# Point mutations in a minibinder against YedF

Our target was the sulfurtransferase-like selenium metabolism protein YedF, from Bacteroidota.

Here is its sequence: MQRNTLIQITKNGMGTGSEELGLQLITNYFKLLDADGRTPKIIVFYNAGVKLICENSPALEALQNLSKKGVQLLACKTCLDYFSLADKIKVGTVGSMPDIITLQADADKVINL

And here is the 74-residue minibinder we started from: GYRTLLYRFLKKYLPKKLVRRIMILFPRGVDSPYELVRRLTRYVKIIKNNNDKLDKKIAKVLESFLEIIEKIIA

In silico complex, binder last:
């Protein structure tokens, strides 16, 4: 994966359709990404995607492992506030929409899931 | 380098969480002082226009840093 790759997670899942399957897909994606080792520089979370870094997310272990390997995790403050999750974050850093815009503008590649 | 200087400056004026947040935006490999100044200037412009008190406070701290660095590299 290119050094300055940004992966953005826009929902509590991967793809559109079954909510349960989507959650299984994104959880497995992070597990396999960690195992493969070709990791992005940063993963950003907004809208319902912020749920993935919060308590009770099935993706937490994989995201924590990615974070330990130096992958940055940044979640949208407005989105966390909307879902009342500001006190439930288990991994990553809280940023604002200007942070996301800056990261997207400076990335070599953006992957949207 | 200048990224380390930014880090040390931010630690003096901002809580650890905010320093970490800001440093995410300026990863290692941005070693040119001109490139750092360019990125900081654009970031400050965006966050000053955001309706968020914390972003406005961050902007003021970053503007102070920019004043110092621009004199050094002038």
């Amino acid at each position: 994966m290119q050094r300055n790759t940004l992966i953005q997670i826009t929902k509590n899942g991967m793809g559109t359709g079954s909510e349960e399957l989507g959650l299984q897909l994104i959880t497995n994606y992070f597990k396999l990404l960690d195992a493969d080792g070709r990791t992005p520089k940063i993963i950003v979370f907004y809208n319902a995607g912020v749920k993935l870094i919060c308590e009770n997310s099935p993706a937490l272990e994989a995201l924590q492992n990615l974070s330990k390997k130096g992958v940055q995790l940044l979640a949208c403050k407005t989105c966390l506030d909307y879902f009342s999750l500001a006190d439930k974050i288990k991994v990553g850093t809280v940023g604002s929409m200007p942070d996301i815009i800056t990261l997207q503008a400076d990335a070599d590649k953006v992957i949207n899931l | 380098g200048y990224r380390t200087l930014l880090y040390r400056f931010l630690k003096k004026y901002l809580p650890k969480k905010l320093v970490r947040r800001i440093m995410i935006l300026f990863p290692r490999g941005v070693d040119s002082p001109y490139e750092l100044v360019r990125r900081l200037t654009r970031y400050v412009k965006i966050i000053k226009n955001n309706n968020d008190k914390l972003d406005k406070k961050i902007a003021k701290v970053l503007e102070s840093f920019l004043e110092i660095i621009e004199k050094i590299i002038a």

Nothing here was measured in an experiment; the structures and the binding effects alike were computational predictions.

## D to V at position 55

Once D to V at position 55 was made, the predicted interaction with the target was undermined. In the parent sequence, meaning the best design so far, D55 sat in the binder's fourth helix and hydrogen-bonded to S96, in a loop of the target. A valine side chain cannot accept a hydrogen bond, which may explain the result, although the variant could not be placed on the target with confidence.

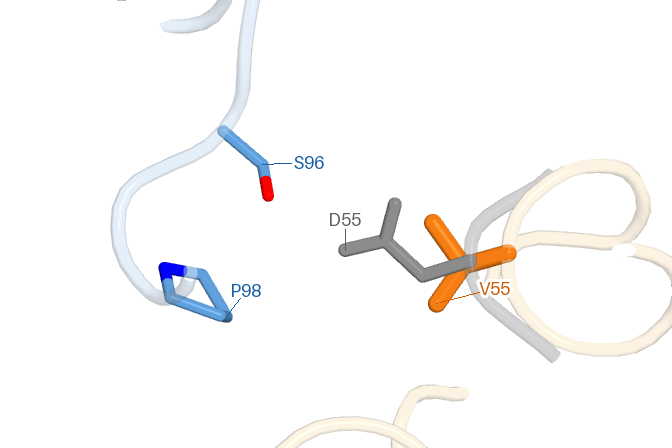
D to V at position 55, laid onto the parent's pose, with the old side chain gray, the new one orange, and target residues S96 and P98 blue. Each close-up shows one of several predicted models, with close polar atoms joined by dashes; only those that persist from model to model count as bonds in the text.

## R to E at position 39

From what the model said, R to E at position 39 likely diminished binding. R39, in the binder's third helix, only grazed the target's D106, and no reliable binding arrangement emerged for the variant. But think about the charges: the mutation put a negative side chain where a positive one had been, near an aspartate, so repulsion was a reasonable inference.

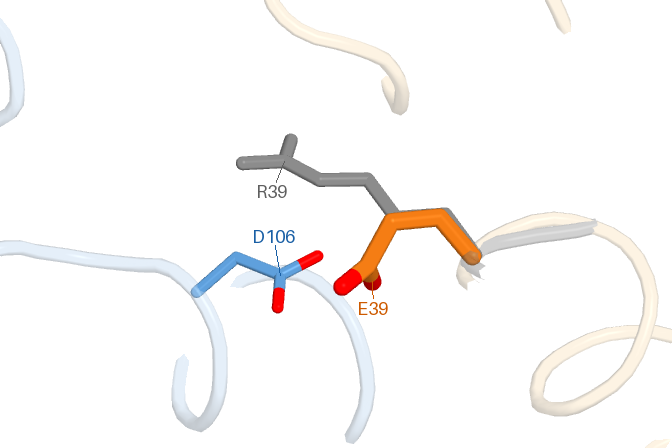
R to E at position 39, laid onto the parent's pose, with target residue D106.

## D to I at position 55

For binding to the target, D to I at position 55 was predicted to be harmful. Isoleucine offers more hydrocarbon than valine, but it is just as unable to replace the hydrogen bond to the target's S96. The variant's placement was uncertain, and the extra bulk apparently did not make up for the missing polar group.

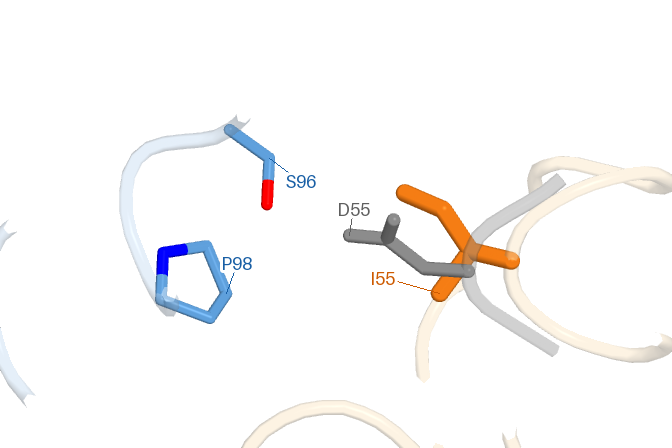
D to I at position 55, overlaid on the parent's pose, with target residues S96 and P98.

## I to F at position 47

For I to F at position 47, the computed call was worse. I47, in the binder's third helix, rested against P98, a helical residue of the target. Phenylalanine is hydrophobic too, but its large, rigid ring may have been hard to accommodate beside the proline. Without a dependable model of the new complex, that remained a guess.

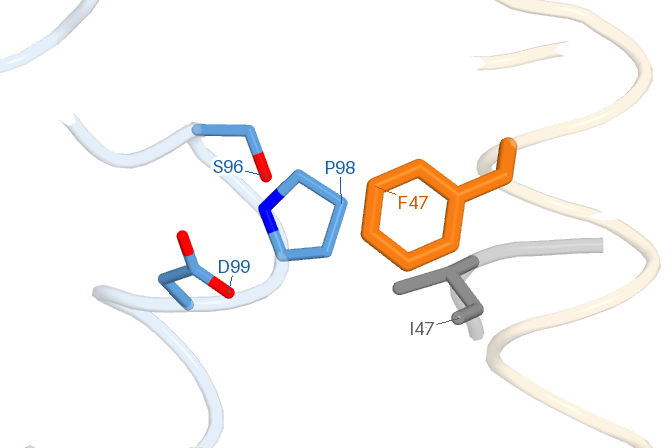
I to F at position 47, with target residues S96, P98 and D99.

## I to S at position 24

Note that I to S at position 24 weakened the predicted affinity for the target. From the binder's second helix, I24 lay across the target's strand residues Q72, L74 and T93. Serine is small and polar, so it presumably could not cover that surface. Its own contacts could not be assigned reliably.

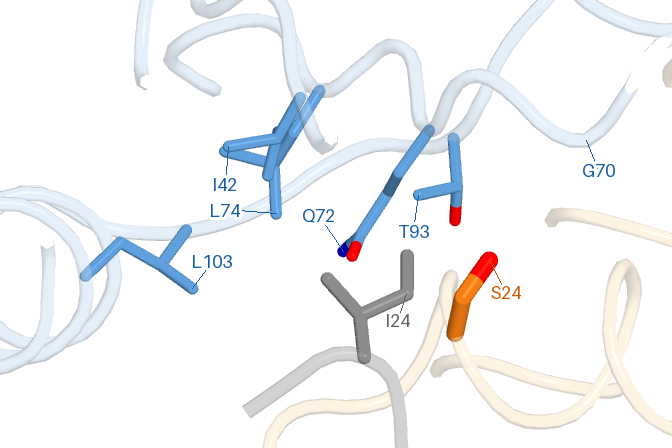
I to S at position 24, with target residues including Q72, L74 and T93.

## Y to S at position 43

With Y to S at position 43 in place, the modelled interaction was weakened. Y43, in the binder's third helix, had been doing two jobs: hydrogen-bonding to the target's D99, and packing against both D99 and T102. Serine also has a hydroxyl, but holds it close to the backbone, probably out of reach of the aspartate. The prediction did not settle on a bound arrangement.

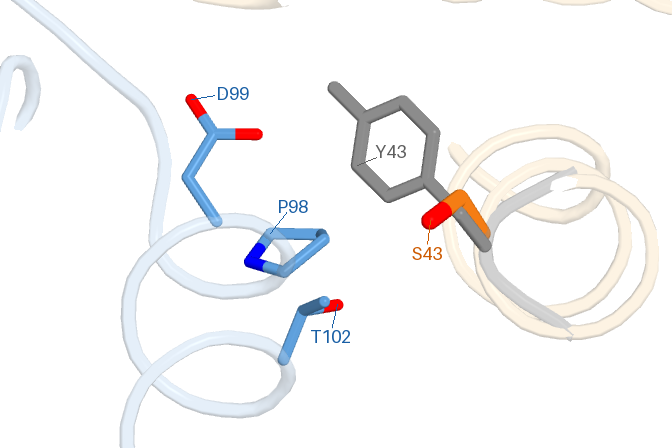
Y to S at position 43, laid onto the parent's pose, with target residues P98, D99 and T102.

## I to M at position 24

According to the model, I to M at position 24 likely reduced binding. Methionine kept the position hydrophobic, yet gave no trustworthy picture of the complex. The target's Q72, L74 and T93 may have suited the compact, branched isoleucine better than a long, flexible chain.

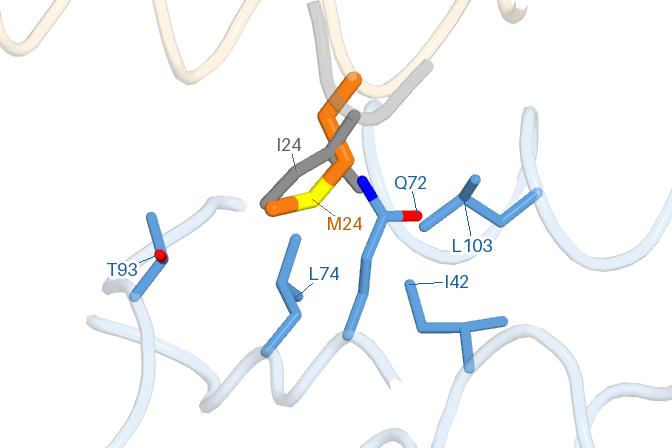
I to M at position 24, with target residues I42, Q72, L74, T93 and L103.

## Y to L at position 43

For predicted binding, Y to L at position 43 was detrimental. Leucine retains some hydrophobic bulk, but has neither the flat ring nor the hydroxyl that bonded to the target's D99. We could not tell where the variant sat, but the outcome suggested that hydrophobicity alone was insufficient here.

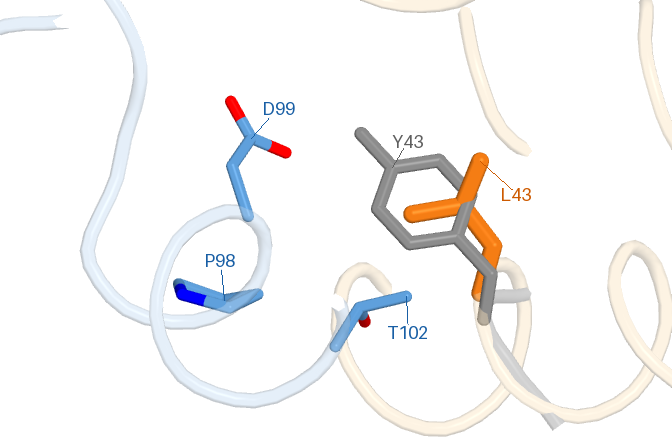
Y to L at position 43, overlaid on the parent's pose, with target residues P98, D99 and T102.

## Y to N at position 43

On Y to N at position 43, the model's verdict was worse. Asparagine can donate a hydrogen bond, but it is much shorter than tyrosine. Although the new contacts were unresolved, serine, leucine and asparagine together suggested that the target's D99 and T102 were best met by something with tyrosine's reach and breadth.

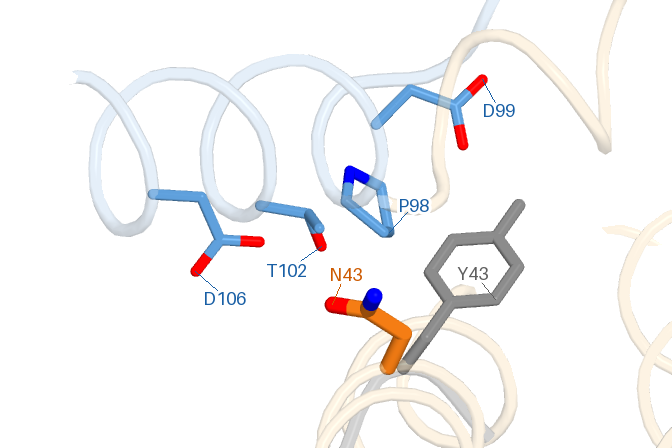
Y to N at position 43, laid onto the parent's pose, with target residues P98, D99, T102 and D106.

## D to L at position 55

As for D to L at position 55, it lowered the computed affinity. Leucine branches at the same point as aspartate, but has no side-chain oxygen to offer the target's S96, and the bound geometry was again in doubt. Three differently shaped hydrophobic residues had now lost here, pointing to the carboxylate as the likely missing piece.

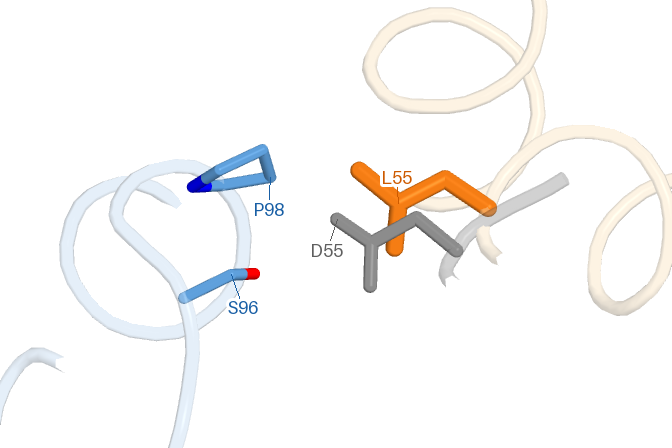
D to L at position 55, with target residues S96 and P98.

## L to R at position 25

Once L to R at position 25 was introduced, the predicted interaction suffered. L25, in the binder's second helix, leaned on the target's helical residues D99 and L103. You might have expected arginine to pair with D99, but the binder's R21 already formed a salt bridge there. The mutation may have traded useful hydrophobic packing for a crowded positive charge, though no convincing complex was available to check.

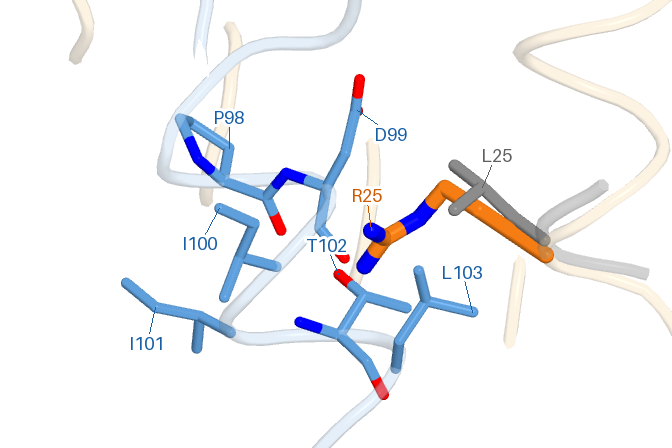
L to R at position 25, overlaid on the parent's pose, with target residues P98 through L103.

## I to L at position 46

From what the model said, I to L at position 46 likely enhanced binding. In the binder's third helix, I46 had packed against the target's P98. L46 met the target's I101 instead, while the binder's Y43 picked up a contact with P98.

These two side chains are isomers, with leucine branching one carbon farther from the backbone. That shift plausibly let the binder reach more of the target's hydrophobic surface while keeping the proline covered. This variant became the parent sequence.

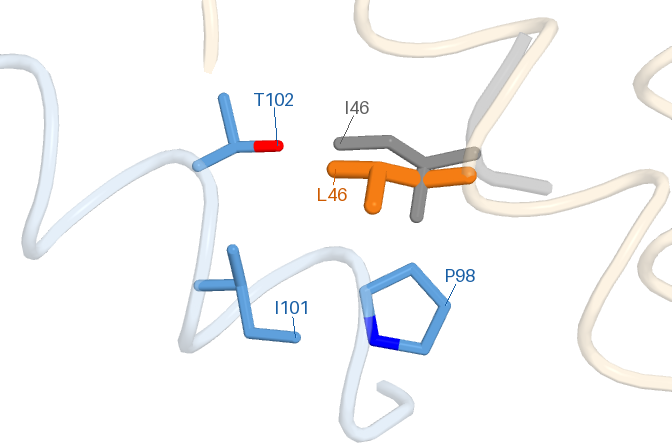
I to L at position 46, with target residues P98, I101 and T102.

## D to S at position 55

For binding to the target, D to S at position 55 was predicted to be very harmful relative to the new parent sequence. Serine can hydrogen-bond, but it is shorter than aspartate and uncharged, so it may have been a poor partner for the target's S96. The model could not position this variant reliably. Simply being polar did not seem to be enough.

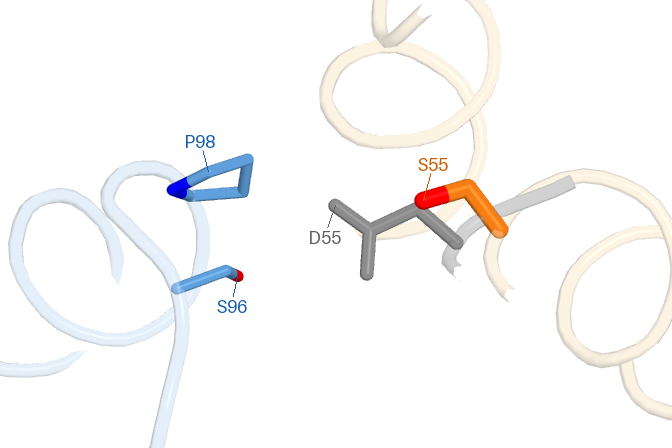
D to S at position 55, with target residues S96 and P98.

## D to N at position 55

For D to N at position 55, the computed call was far worse. Asparagine is nearly the size and shape of aspartate and could in principle have bonded to the target's S96, yet no clear binding mode emerged. What all five replacements shared was loss of the negative charge. That charge may have strengthened the hydrogen bond or helped to hold the binder's own structure in place.

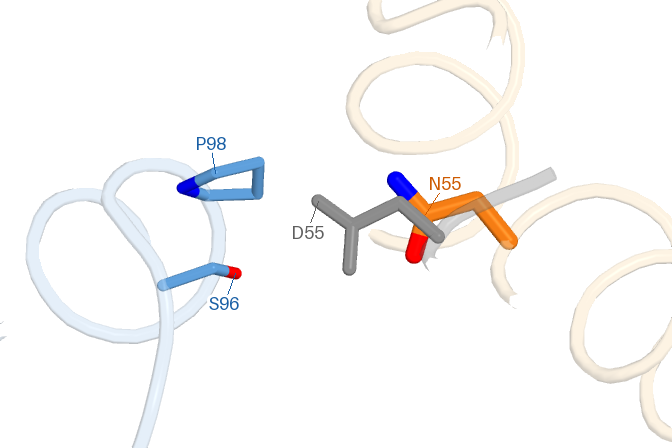
D to N at position 55, with target residues S96 and P98.

## R to K at position 39

Note that R to K at position 39 improved the predicted affinity for the target. Where arginine had only brushed the target's D106, lysine packed against it and formed a salt bridge. Elsewhere, D52, in a binder loop, gained a salt bridge to the target's K77.

Recall that glutamate had lost at this position. Taken together, the variants suggested that D106 favored a positive partner, and that the shorter lysine placed its charge more suitably, though the distant salt bridge may also have contributed. K39 joined L46 in the parent sequence.

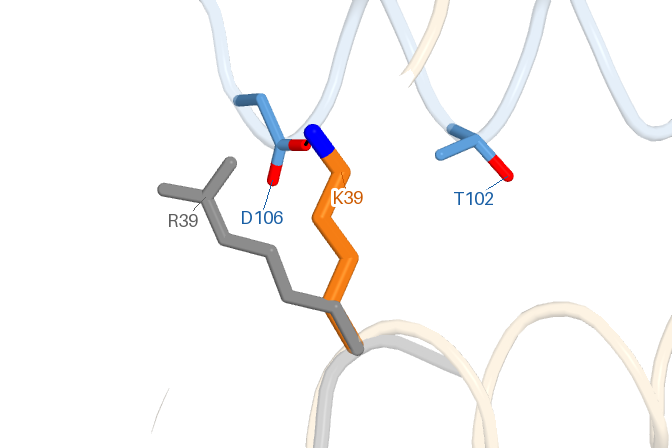
R to K at position 39, with target residues T102 and D106.

## Y to F at position 43

Once Y to F at position 43 was made, the modelled interaction was undermined. This was an unusually clean comparison, because only the hydroxyl was removed. The ring still lay against the target's P98 and D99, but the hydrogen bond to D99 was gone, and new packing between the binder's R21 and that aspartate did not compensate. The hydroxyl therefore seemed to matter in its own right, and the parent sequence kept Y43.

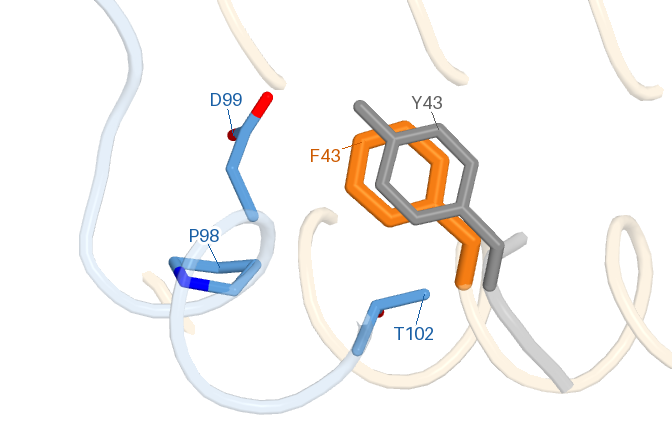
Y to F at position 43, with target residues P98, D99 and T102.

## I to V at position 24

By the model's account, I to V at position 24 likely diminished binding a great deal. Valine kept the contact with the target's Q72 and picked up L103, but lost L74 and T93. It is branched like isoleucine and just one carbon smaller. Alongside serine and methionine, it suggested that this patch of the target was particular about both length and shape.

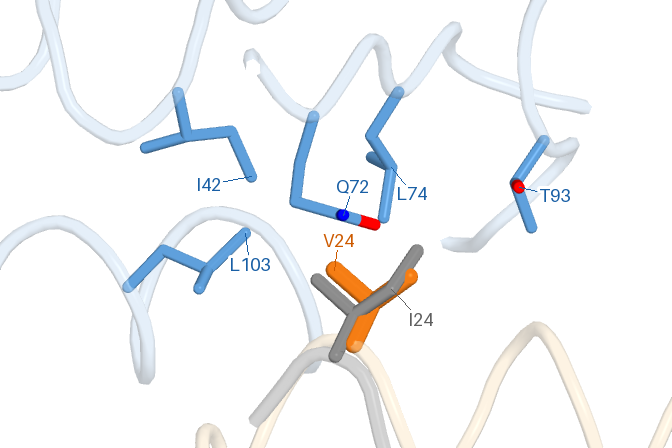
I to V at position 24, with target residues I42, Q72, L74, T93 and L103.

## I to L at position 47

For predicted binding to the target, I to L at position 47 was beneficial. Both side chains rested on the target's P98, so the contacts did not explain the gain. Leucine may have fitted the proline more comfortably than isoleucine or the bulkier phenylalanine, or its greater preference for helices may have steadied the binder's third helix. The mutation was kept.

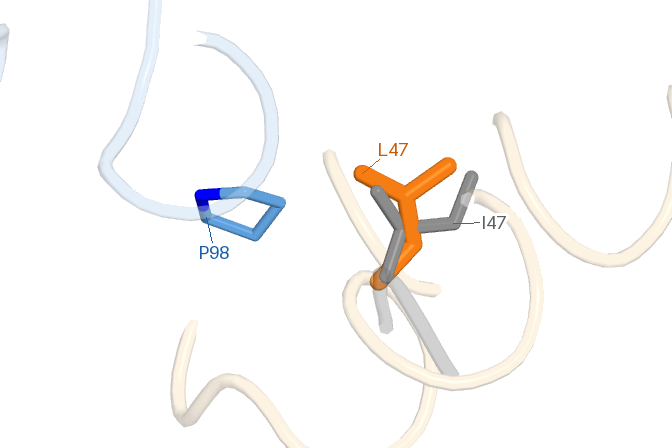
I to L at position 47, with target residue P98.

## K39, L46 and L47 together

The best design overall carried R to K at position 39, I to L at position 46 and I to L at position 47. It was predicted to bind far better than the starting design, and its interface was modelled with confidence.

Here is its sequence: GYRTLLYRFLKKYLPKKLVRRIMILFPRGVDSPYELVRKLTRYVKLLKNNNDKLDKKIAKVLESFLEIIEKIIA

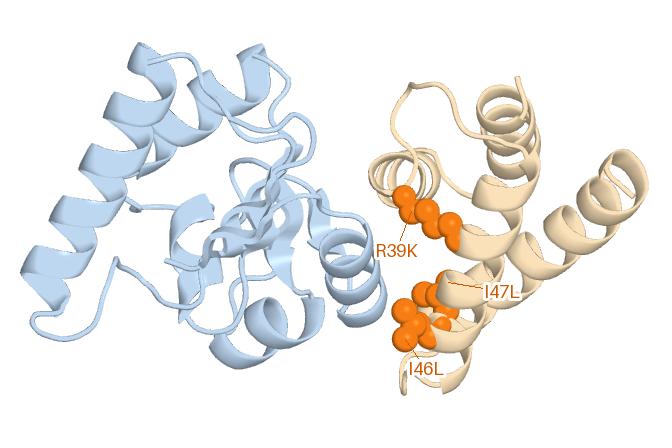
The whole final complex, with the target pale blue, the binder pale orange, and the side chains that differ from the start as orange spheres.

So what did this target want from a binder? Along the target's helix from P98 to D106, the predictions favored leucines at binder positions 46 and 47, which between them covered P98 and I101, and leucine at 25 against D99, T102 and L103. On the target's strands, they favored isoleucine at binder position 24, which ended up against Q72 and T93.

Around that packing, they favored specific polar partners: tyrosine at 43, hydroxyl included, for the target's D99; lysine at 39 for its D106; and aspartate at 55 for its S96. The modelled interface also had the binder's R21 bonding to the target's S96 and D99, D52 pairing with the target's K77, and P27 and N50 touching the target's K41 and P98, respectively. Those binder positions were never varied, so their preferences remained untested.

The predictions argued against removing the charge at 55, putting an acid at 39 or arginine at 25, placing a bulky ring at 47, and replacing Y43 or I24, even with close relatives. They favored keeping those anchors, and refining the third helix with side chains of the same chemistry and a slightly different shape.